Side-chain swaps in a nanobody directed at a DUF1573 domain-containing protein

The target, a DUF1573 domain-containing protein from an unclassified Fluviicola, is represented by this sequence: MRENAARIKEEETREREASKNVTTLKFDKEVHDFGEIATGSENKCVFRVTNTGKFPLTIVDVGASCGCTTPKKPEKPIPPGKSDVIEVGFKPNGPGPSEKTVTIQANTEPRVSTVKVKAMVK

The starting binder is a nanobody of 124 residues: QVQLQESGGGLVQPGGSLRLSCAASGRTSNVRLMGWFRQAPGKGREFVASIGVRTGIIDYTDSVKGRFTISRDNAKNTMYLQMNNLKPEDTATYYCARLARVSPDDPGRFETHWGQGTQVTVSS

Co-folded model of the target and the binder:
Amino acid sequence: MRENAARIKEEETREREASKNVTTLKFDKEVHDFGEIATGSENKCVFRVTNTGKFPLTIVDVGASCGCTTPKKPEKPIPPGKSDVIEVGFKPNGPGPSEKTVTIQANTEPRVSTVKVKAMVK
Amino acid sequence: QVQLQESGGGLVQPGGSLRLSCAASGRTSNVRLMGWFRQAPGKGREFVASIGVRTGIIDYTDSVKGRFTISRDNAKNTMYLQMNNLKPEDTATYYCARLARVSPDDPGRFETHWGQGTQVTVSS
Repeated sequence: MRENAARIKEEETREREASKNVTTLKFDKEVHDFGEIATGSENKCVFRVTNTGKFPLTIVDVGASCGCTTPKKPEKPIPPGKSDVIEVGFKPNGPGPSEKTVTIQANTEPRVSTVKVKAMVK
Repeated sequence: QVQLQESGGGLVQPGGSLRLSCAASGRTSNVRLMGWFRQAPGKGREFVASIGVRTGIIDYTDSVKGRFTISRDNAKNTMYLQMNNLKPEDTATYYCARLARVSPDDPGRFETHWGQGTQVTVSS
């Protein structure tokens, strides 16, 4: 009952804290192409994120446009100069070309970054 | 269950201005962040600007700072992007977006809701 209000307040706190101690990030790639895959198949990839700045990098939240795309963020801050991964699962619902955007919020400027998965689904 | 509708795109000369609107229908209490993204042909969808729904914190990508202004009218459930001093490199399909909470039982997961896009073309 009060869980949603506590979550929202925690989110606000994290968002305000992310405007402090700002760092920079870089991904190893901005697009992952699964190539040809079958409808309903379960696919996974990783995006390696490197902290290129001077403060610990916190991945605050990750999101996608549908339940078919399931990003998973690192839970611990990434020290300056170090890397971790954002895992992305993809289970396509139907055939044809598919592209899905993953949004990443972190203590960076700008705070929102994107990466993409794509496939030709058969 | 948010439906997003962009408007205000068009053809404009370099140096010109446009104002994009994004009208939303449906529940807004689960939205944490609203924003604008853009996508040029053959390229990925690029972040442009965002505003935190409860915090009011505004963020811009570097290439638009000083030229674009995000704002909202909560009474109309509408978000705006004022685009001034437009350049040919601003040519893209512009999408409004909202990061919404999926479920109280999954607090770390967000869903991004996209509009259908509005074309902005900056050409002499």

The site combines a charged helix of the target (Arg7, Glu11, Glu12, Glu15), strands carrying Asp61 to Ala64 and Thr101 to Gln105, and the stretch from Glu109 to Thr114. Numbering is sequential along each chain and follows no antibody scheme. All structures here are predicted, and every statement about binding is computed from their interfaces rather than measured. Each variant is built on, and compared with, the best design so far, called the reference.

1. When introduced together, Gly52 to Asp in CDR2 and Leu99 to Phe in CDR3 greatly impair predicted binding. The original residues only graze target Glu15 and Thr103, respectively, and the variant yields no reliable complex. A carboxylate near Glu15 or an oversized ring near Thr103 could be responsible.

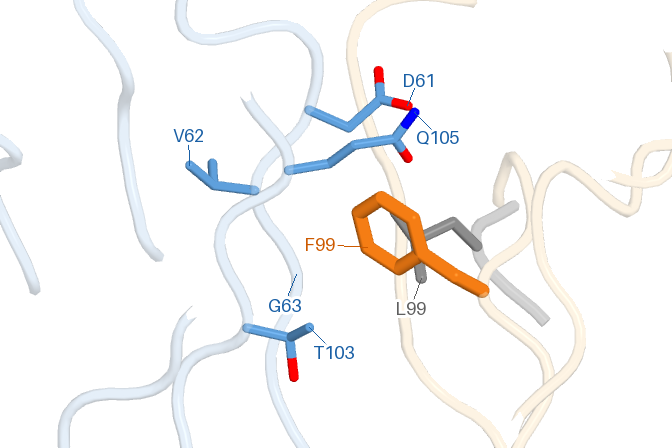
Leu99 to Phe near target Gly63, Thr103 and Gln105, with the old side chain in gray, the new one in orange and target residues in blue. Only one of the repeated predictions is pictured each time, with dashes for its possible hydrogen bonds; the text goes by what most predictions agree on, which may be fewer bonds.

2. Predicted engagement of the target by the variant with Val31 to Ile and Phe110 to Tyr wanes sharply. Val31 in CDR1 has no consistent contact, whereas Phe110 in CDR3 rests against target Asp61 and Gly63. The added hydroxyl may fit poorly there, but with two swaps and no dependable model of the complex, the cause is unresolved.

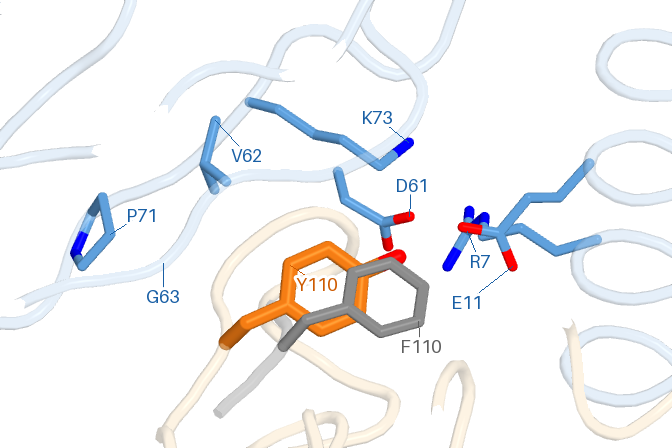
Phe110 to Tyr, with target Asp61, Val62 and Gly63 among the residues drawn.

3. Following Thr112 to Tyr in CDR3, the binder is expected to bind far less tightly. The threonine pairs its backbone with that of target Ala64 and hydrogen-bonds to target Thr103. With tyrosine, no trustworthy binding mode emerges, which suggests that a large ring cannot fit where the two backbones meet.

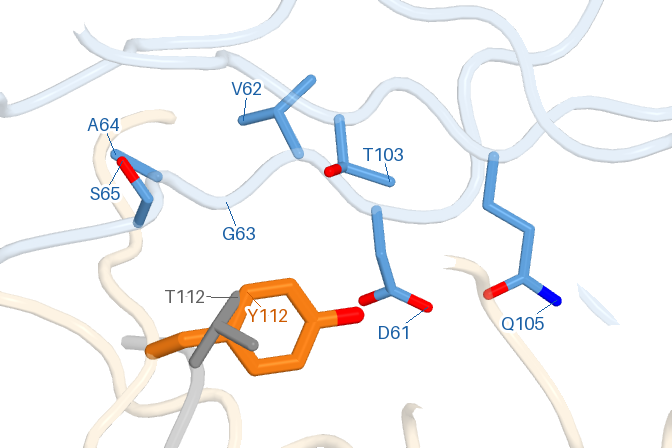
Thr112 to Tyr beside target Gly63, Ala64, Ser65 and Thr103.

4. The Val102 to Ile variant is predicted to bind about as well as the reference. This CDR3 valine has no regular partner, and isoleucine merely brushes target Arg7. The extra carbon appears to add little at the periphery, and the swap is not kept.

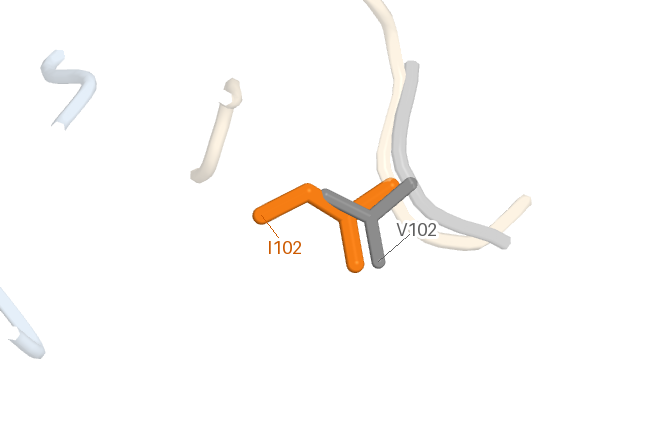
Val102 to Ile, with no target residue near enough to be drawn.

5. Introduced jointly into CDR3, Asp106 to Glu and Glu111 to Gln improve predicted binding. The binder's Glu111 only skims target Ala64, Ser65 and Cys66, whereas glutamine hydrogen-bonds to the Ser65 backbone. A neutral amide, able to donate a hydrogen bond, plausibly suits this uncharged segment, although neither swap is tested alone. Position 106 loses its backbone hydrogen bond to target Arg7, and binder Arg32 its salt bridge to Glu15. This variant becomes the reference.

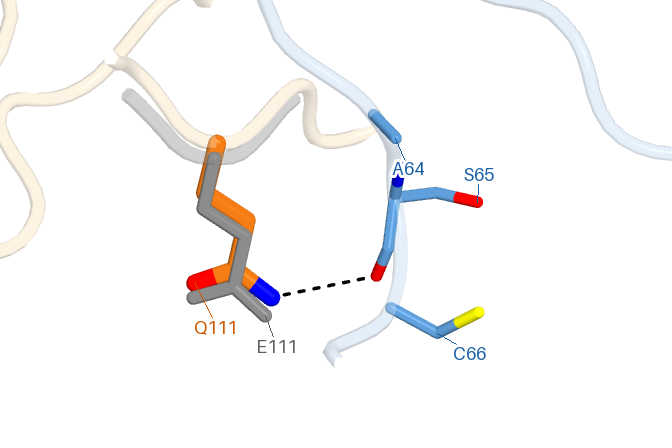
Glu111 to Gln alongside target Ala64, Ser65 and Cys66.

6. Modelled engagement falls steeply with Gly52 to Glu. The glycine lies at the edge of contact with target Glu15, and glutamate leaves no credible complex. This single swap echoes the aspartate of variant 1 and points to repulsion between neighbouring carboxylates.

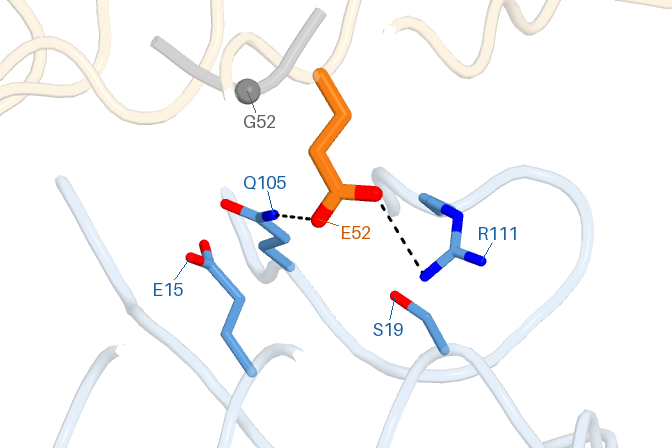
Gly52 to Glu near target Glu15, Ser19, Gln105 and Arg111.

7. After Gly52 to Ser and Phe110 to Tyr, the binder is predicted to bind less tightly. Serine gains a hydrogen bond to target Glu15. Tyrosine adds hydrogen bonds to target Asp61 and the Ala64 backbone, but gives up the phenylalanine's packing against Val62, Gly63 and Thr103. The new polar bonds may not repay the cost of displacing water. Tyr110 has now appeared in two weaker variants, though never alone.

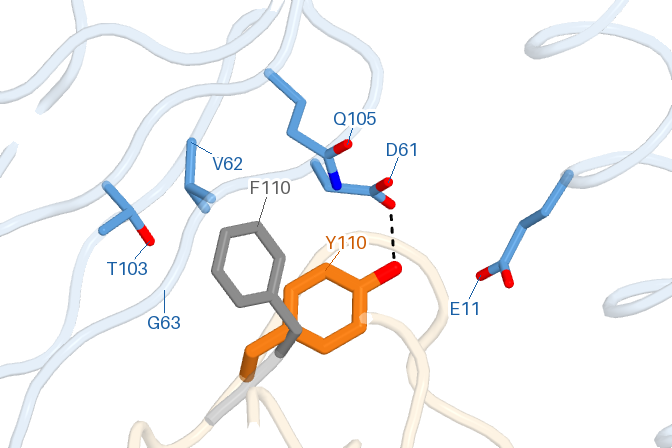
Phe110 to Tyr next to target Asp61, Val62, Gly63 and Thr103.

8. The variant combining Ile57 to Gln and Arg101 to Lys binds much worse in the prediction. Ile57 in CDR2 lies against target Glu15, Arg16, Ser19 and Arg111, of which glutamine retains only Arg111. Arg101 in CDR3 runs along target Arg7, Ile8 and Glu11, forming a salt bridge with the last. Lysine pairs instead with Asp61, which binder Arg32 releases. Both swaps loosen contact with the helix, a likely cause of the decline.

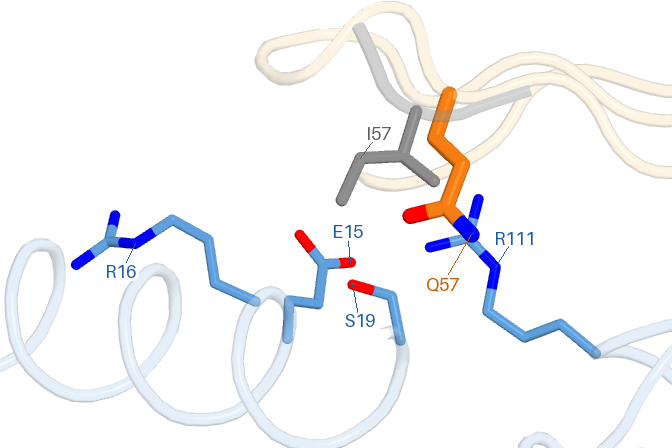
Ile57 to Gln facing target Glu15, Arg16, Ser19 and Arg111.

9. When introduced into the reference, Gly52 to Ile and Phe110 to Leu improve computed binding. Isoleucine lightly touches target Glu15 and Arg111, so position 52 can hold a larger, uncharged side chain. Leucine packs less widely than phenylalanine, but keeps target Asp61 and extends the backbone pairing from Val62 to Ala64. Binder Arg32 and Arg54 both gain salt bridges to Glu15, the latter leaving Glu12, and framework Phe37 reaches target Thr103. Some of these gains also occur in variant 7, so they do not fully explain the result. Both swaps are carried forward.

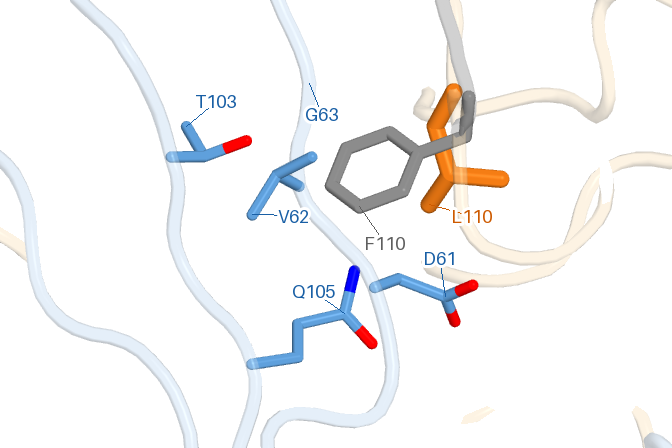
Phe110 to Leu beside target Asp61, Val62, Gly63 and Thr103.

10. Predicted engagement by the Arg32 to Ser variant drops drastically. In the reference, this CDR1 arginine forms salt bridges with target Glu11 and Glu15. Serine has neither the reach nor the charge to replace them, which probably explains why no convincing complex is found.

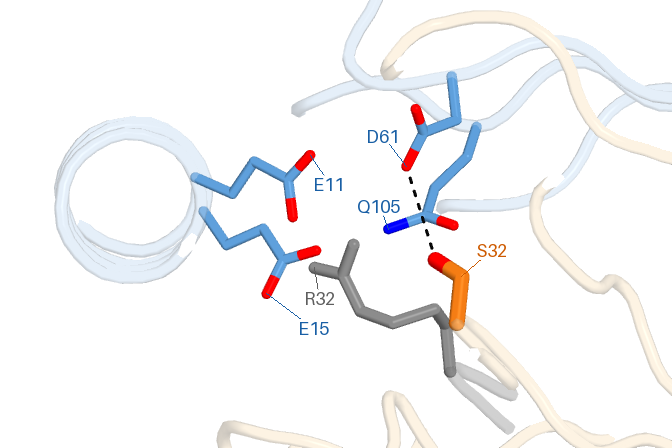
Arg32 to Ser among target Glu11, Glu15, Asp61 and Gln105.

11. Following Pro104 to Arg in CDR3, weaker binding is expected. Proline sits against target Asn4, with a backbone hydrogen bond to Arg7, while arginine contacts only Ile8. Binder Asp59 also moves close to the like-charged target Glu109. The rigid proline may help to hold the loop against the start of the helix.

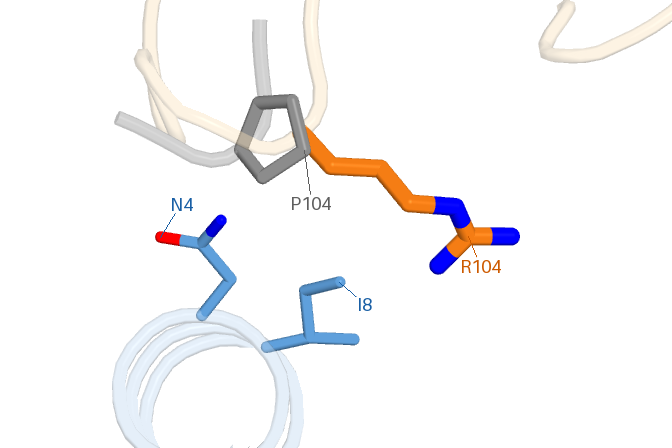
Pro104 to Arg near target Asn4 and Ile8.

12. With Leu33 to Phe and Leu110 to Pro, predicted binding is about the same. In CDR1, phenylalanine turns glancing contacts into packing against target Thr103 and Val112. Proline still meets target Asp61 but, lacking an amide hydrogen, no longer pairs with the Val62 and Ala64 backbone. Framework Phe37 and Arg45 also lose contacts. Gains and losses may cancel, and the reference stands.

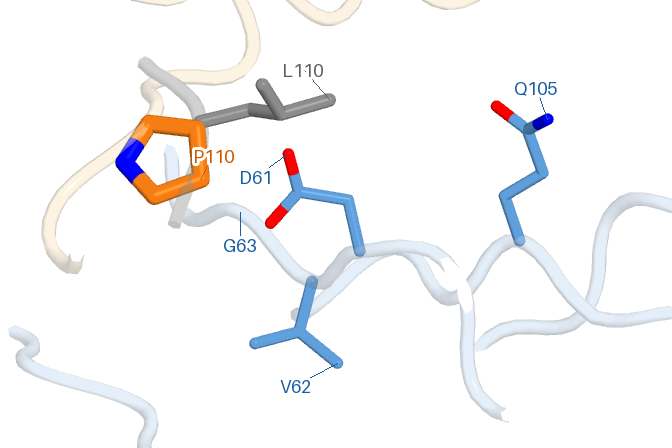
Leu110 to Pro next to target Asp61, Val62, Gly63 and Gln105.

13. Introducing Arg109 to Lys into CDR3 severely impairs predicted binding. Arginine makes only light contact with target Asp61, Val62 and Thr69 to Pro71, and lysine makes no lasting contact. Elsewhere, binder Phe37 leaves target Thr103, and Arg45 loses its backbone hydrogen bond to Thr114. The contacts hardly account for so large an effect, but since charge is conserved, the guanidinium group may help to position the loop.

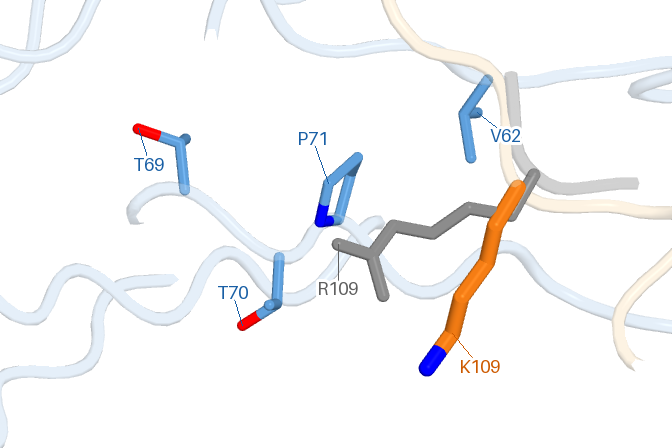
Arg109 to Lys near target Val62, Thr69, Thr70 and Pro71.

14. Computed engagement by the Leu99 to Thr variant wanes markedly. Leucine packs against target Thr103, whereas the shorter, more polar threonine scarcely reaches it or Gly63. Binder Phe37 loses target Thr103 and Val112, and Arg45 loses Thr114, despite new contacts from Pro107 to the helix. Leucine seems to supply the hydrophobic bulk needed over this strand.

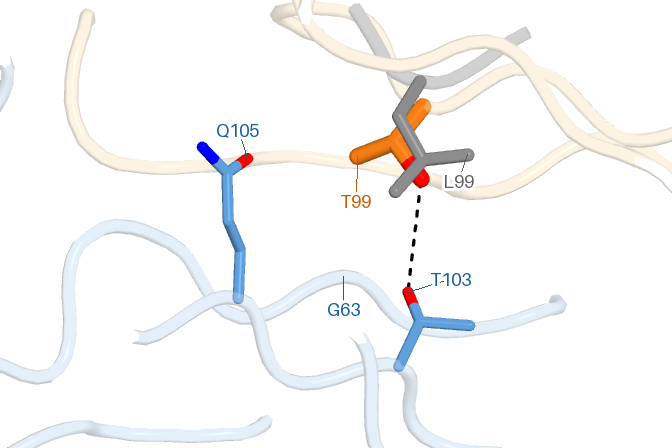
Leu99 to Thr opposite target Gly63, Thr103 and Gln105.

15. Following Arg54 to His and Leu99 to Met, the binder is modelled to bind less tightly. Histidine in CDR2 stays against target Glu12 but forfeits the arginine's salt bridge to Glu15, while methionine preserves the packing with target Thr103. Binder Gln111 loses its bond to Ser65, and Phe37 and Arg45 again shed contacts. Loss of charge beside the acidic helix is a plausible cause, though methionine may contribute.

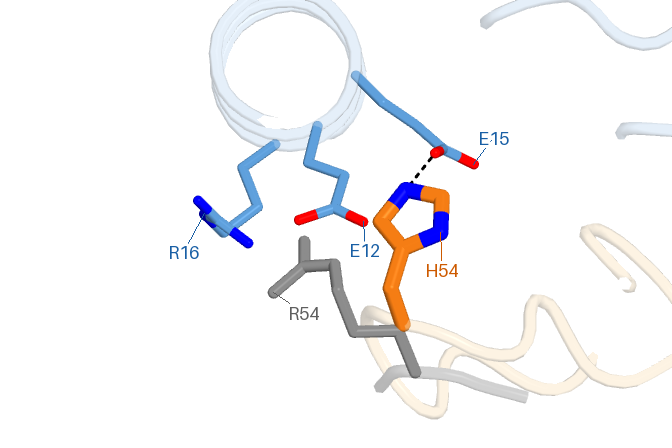
Arg54 to His beside target Glu12, Glu15 and Arg16.

16. The variant pairing Arg54 to His with Arg109 to Lys is predicted to bind far worse. Histidine now lies along target Glu12, Glu15 and Arg16, with hydrogen bonds to both glutamates but no salt bridge. Lysine again finds no stable partner, and binder Leu99 parts from target Thr103. Because Arg109 to Lys alone produces a large decline, this result says little about histidine.

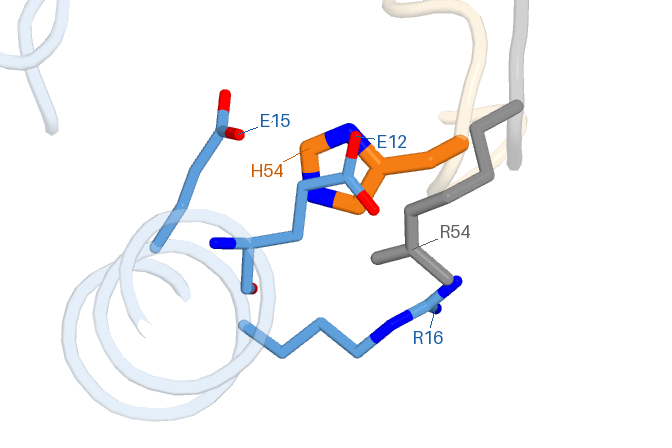
Arg54 to His with target Glu12, Glu15 and Arg16.

17. When introduced into the reference, Thr112 to Asn improves predicted binding. Asparagine retains the threonine's backbone pairing with target Ala64 and its packing against Ala64 and Ser65. It adds hydrogen bonds to Thr103 and the backbone of Gly63, and framework Trp114 gains contact with target Thr103. A compact amide apparently links the two strands where tyrosine finds no room. The swap is kept.

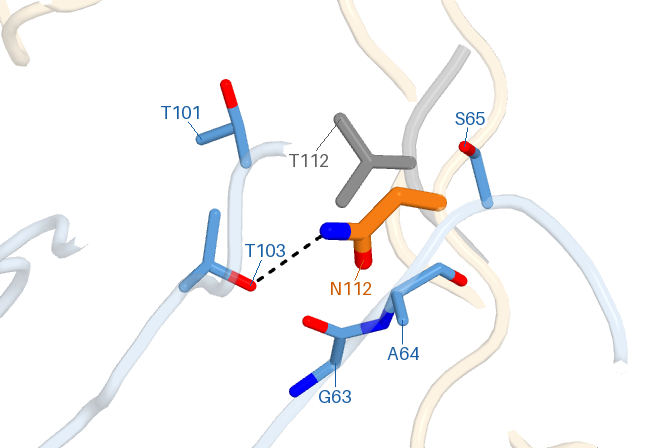
Thr112 to Asn among target Gly63, Ala64, Ser65, Thr101 and Thr103.

Variant 17 is the best design overall, with a confidently modelled interface and far better predicted binding than the start. It carries Gly52 to Ile, Asp106 to Glu, Phe110 to Leu, Glu111 to Gln and Thr112 to Asn.

Its sequence is: QVQLQESGGGLVQPGGSLRLSCAASGRTSNVRLMGWFRQAPGKGREFVASIIVRTGIIDYTDSVKGRFTISRDNAKNTMYLQMNNLKPEDTATYYCARLARVSPDEPGRLQNHWGQGTQVTVSS

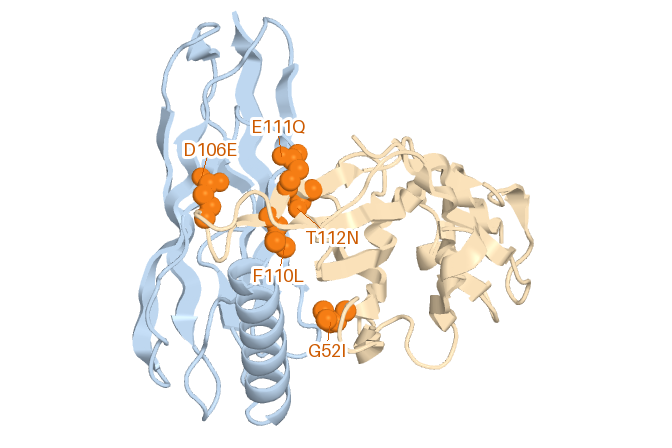
The whole final complex, with the target in pale blue, the binder in pale orange and side chains that differ from the start as orange spheres.

The predictions favor a binder whose CDR3 pairs backbone to backbone with target Val62 and Ala64. Along this edge they prefer Asn112, an individually supported gain, together with Leu110 and Gln111, each of which arrives with a second swap. Arginine at 109, leucine at 99 and proline at 104 each outperform the single replacement tested alone. The acidic patch of target Glu11, Glu12 and Asp61 is met by arginines, most clearly at binder position 32 and probably at 54 and 101. Framework Phe37, Phe47 and Trp114 cover target Thr101, Thr103, Pro110, Val112 and Thr114, although they are never varied.

The models disfavor an acidic residue at binder position 52, a bulky ring at 112, short polar residues at 32 or 99, and lysine in place of Arg109. Less certainly, because they appear only in paired swaps, Tyr110, His54, Gln57 and Lys101 are also best avoided.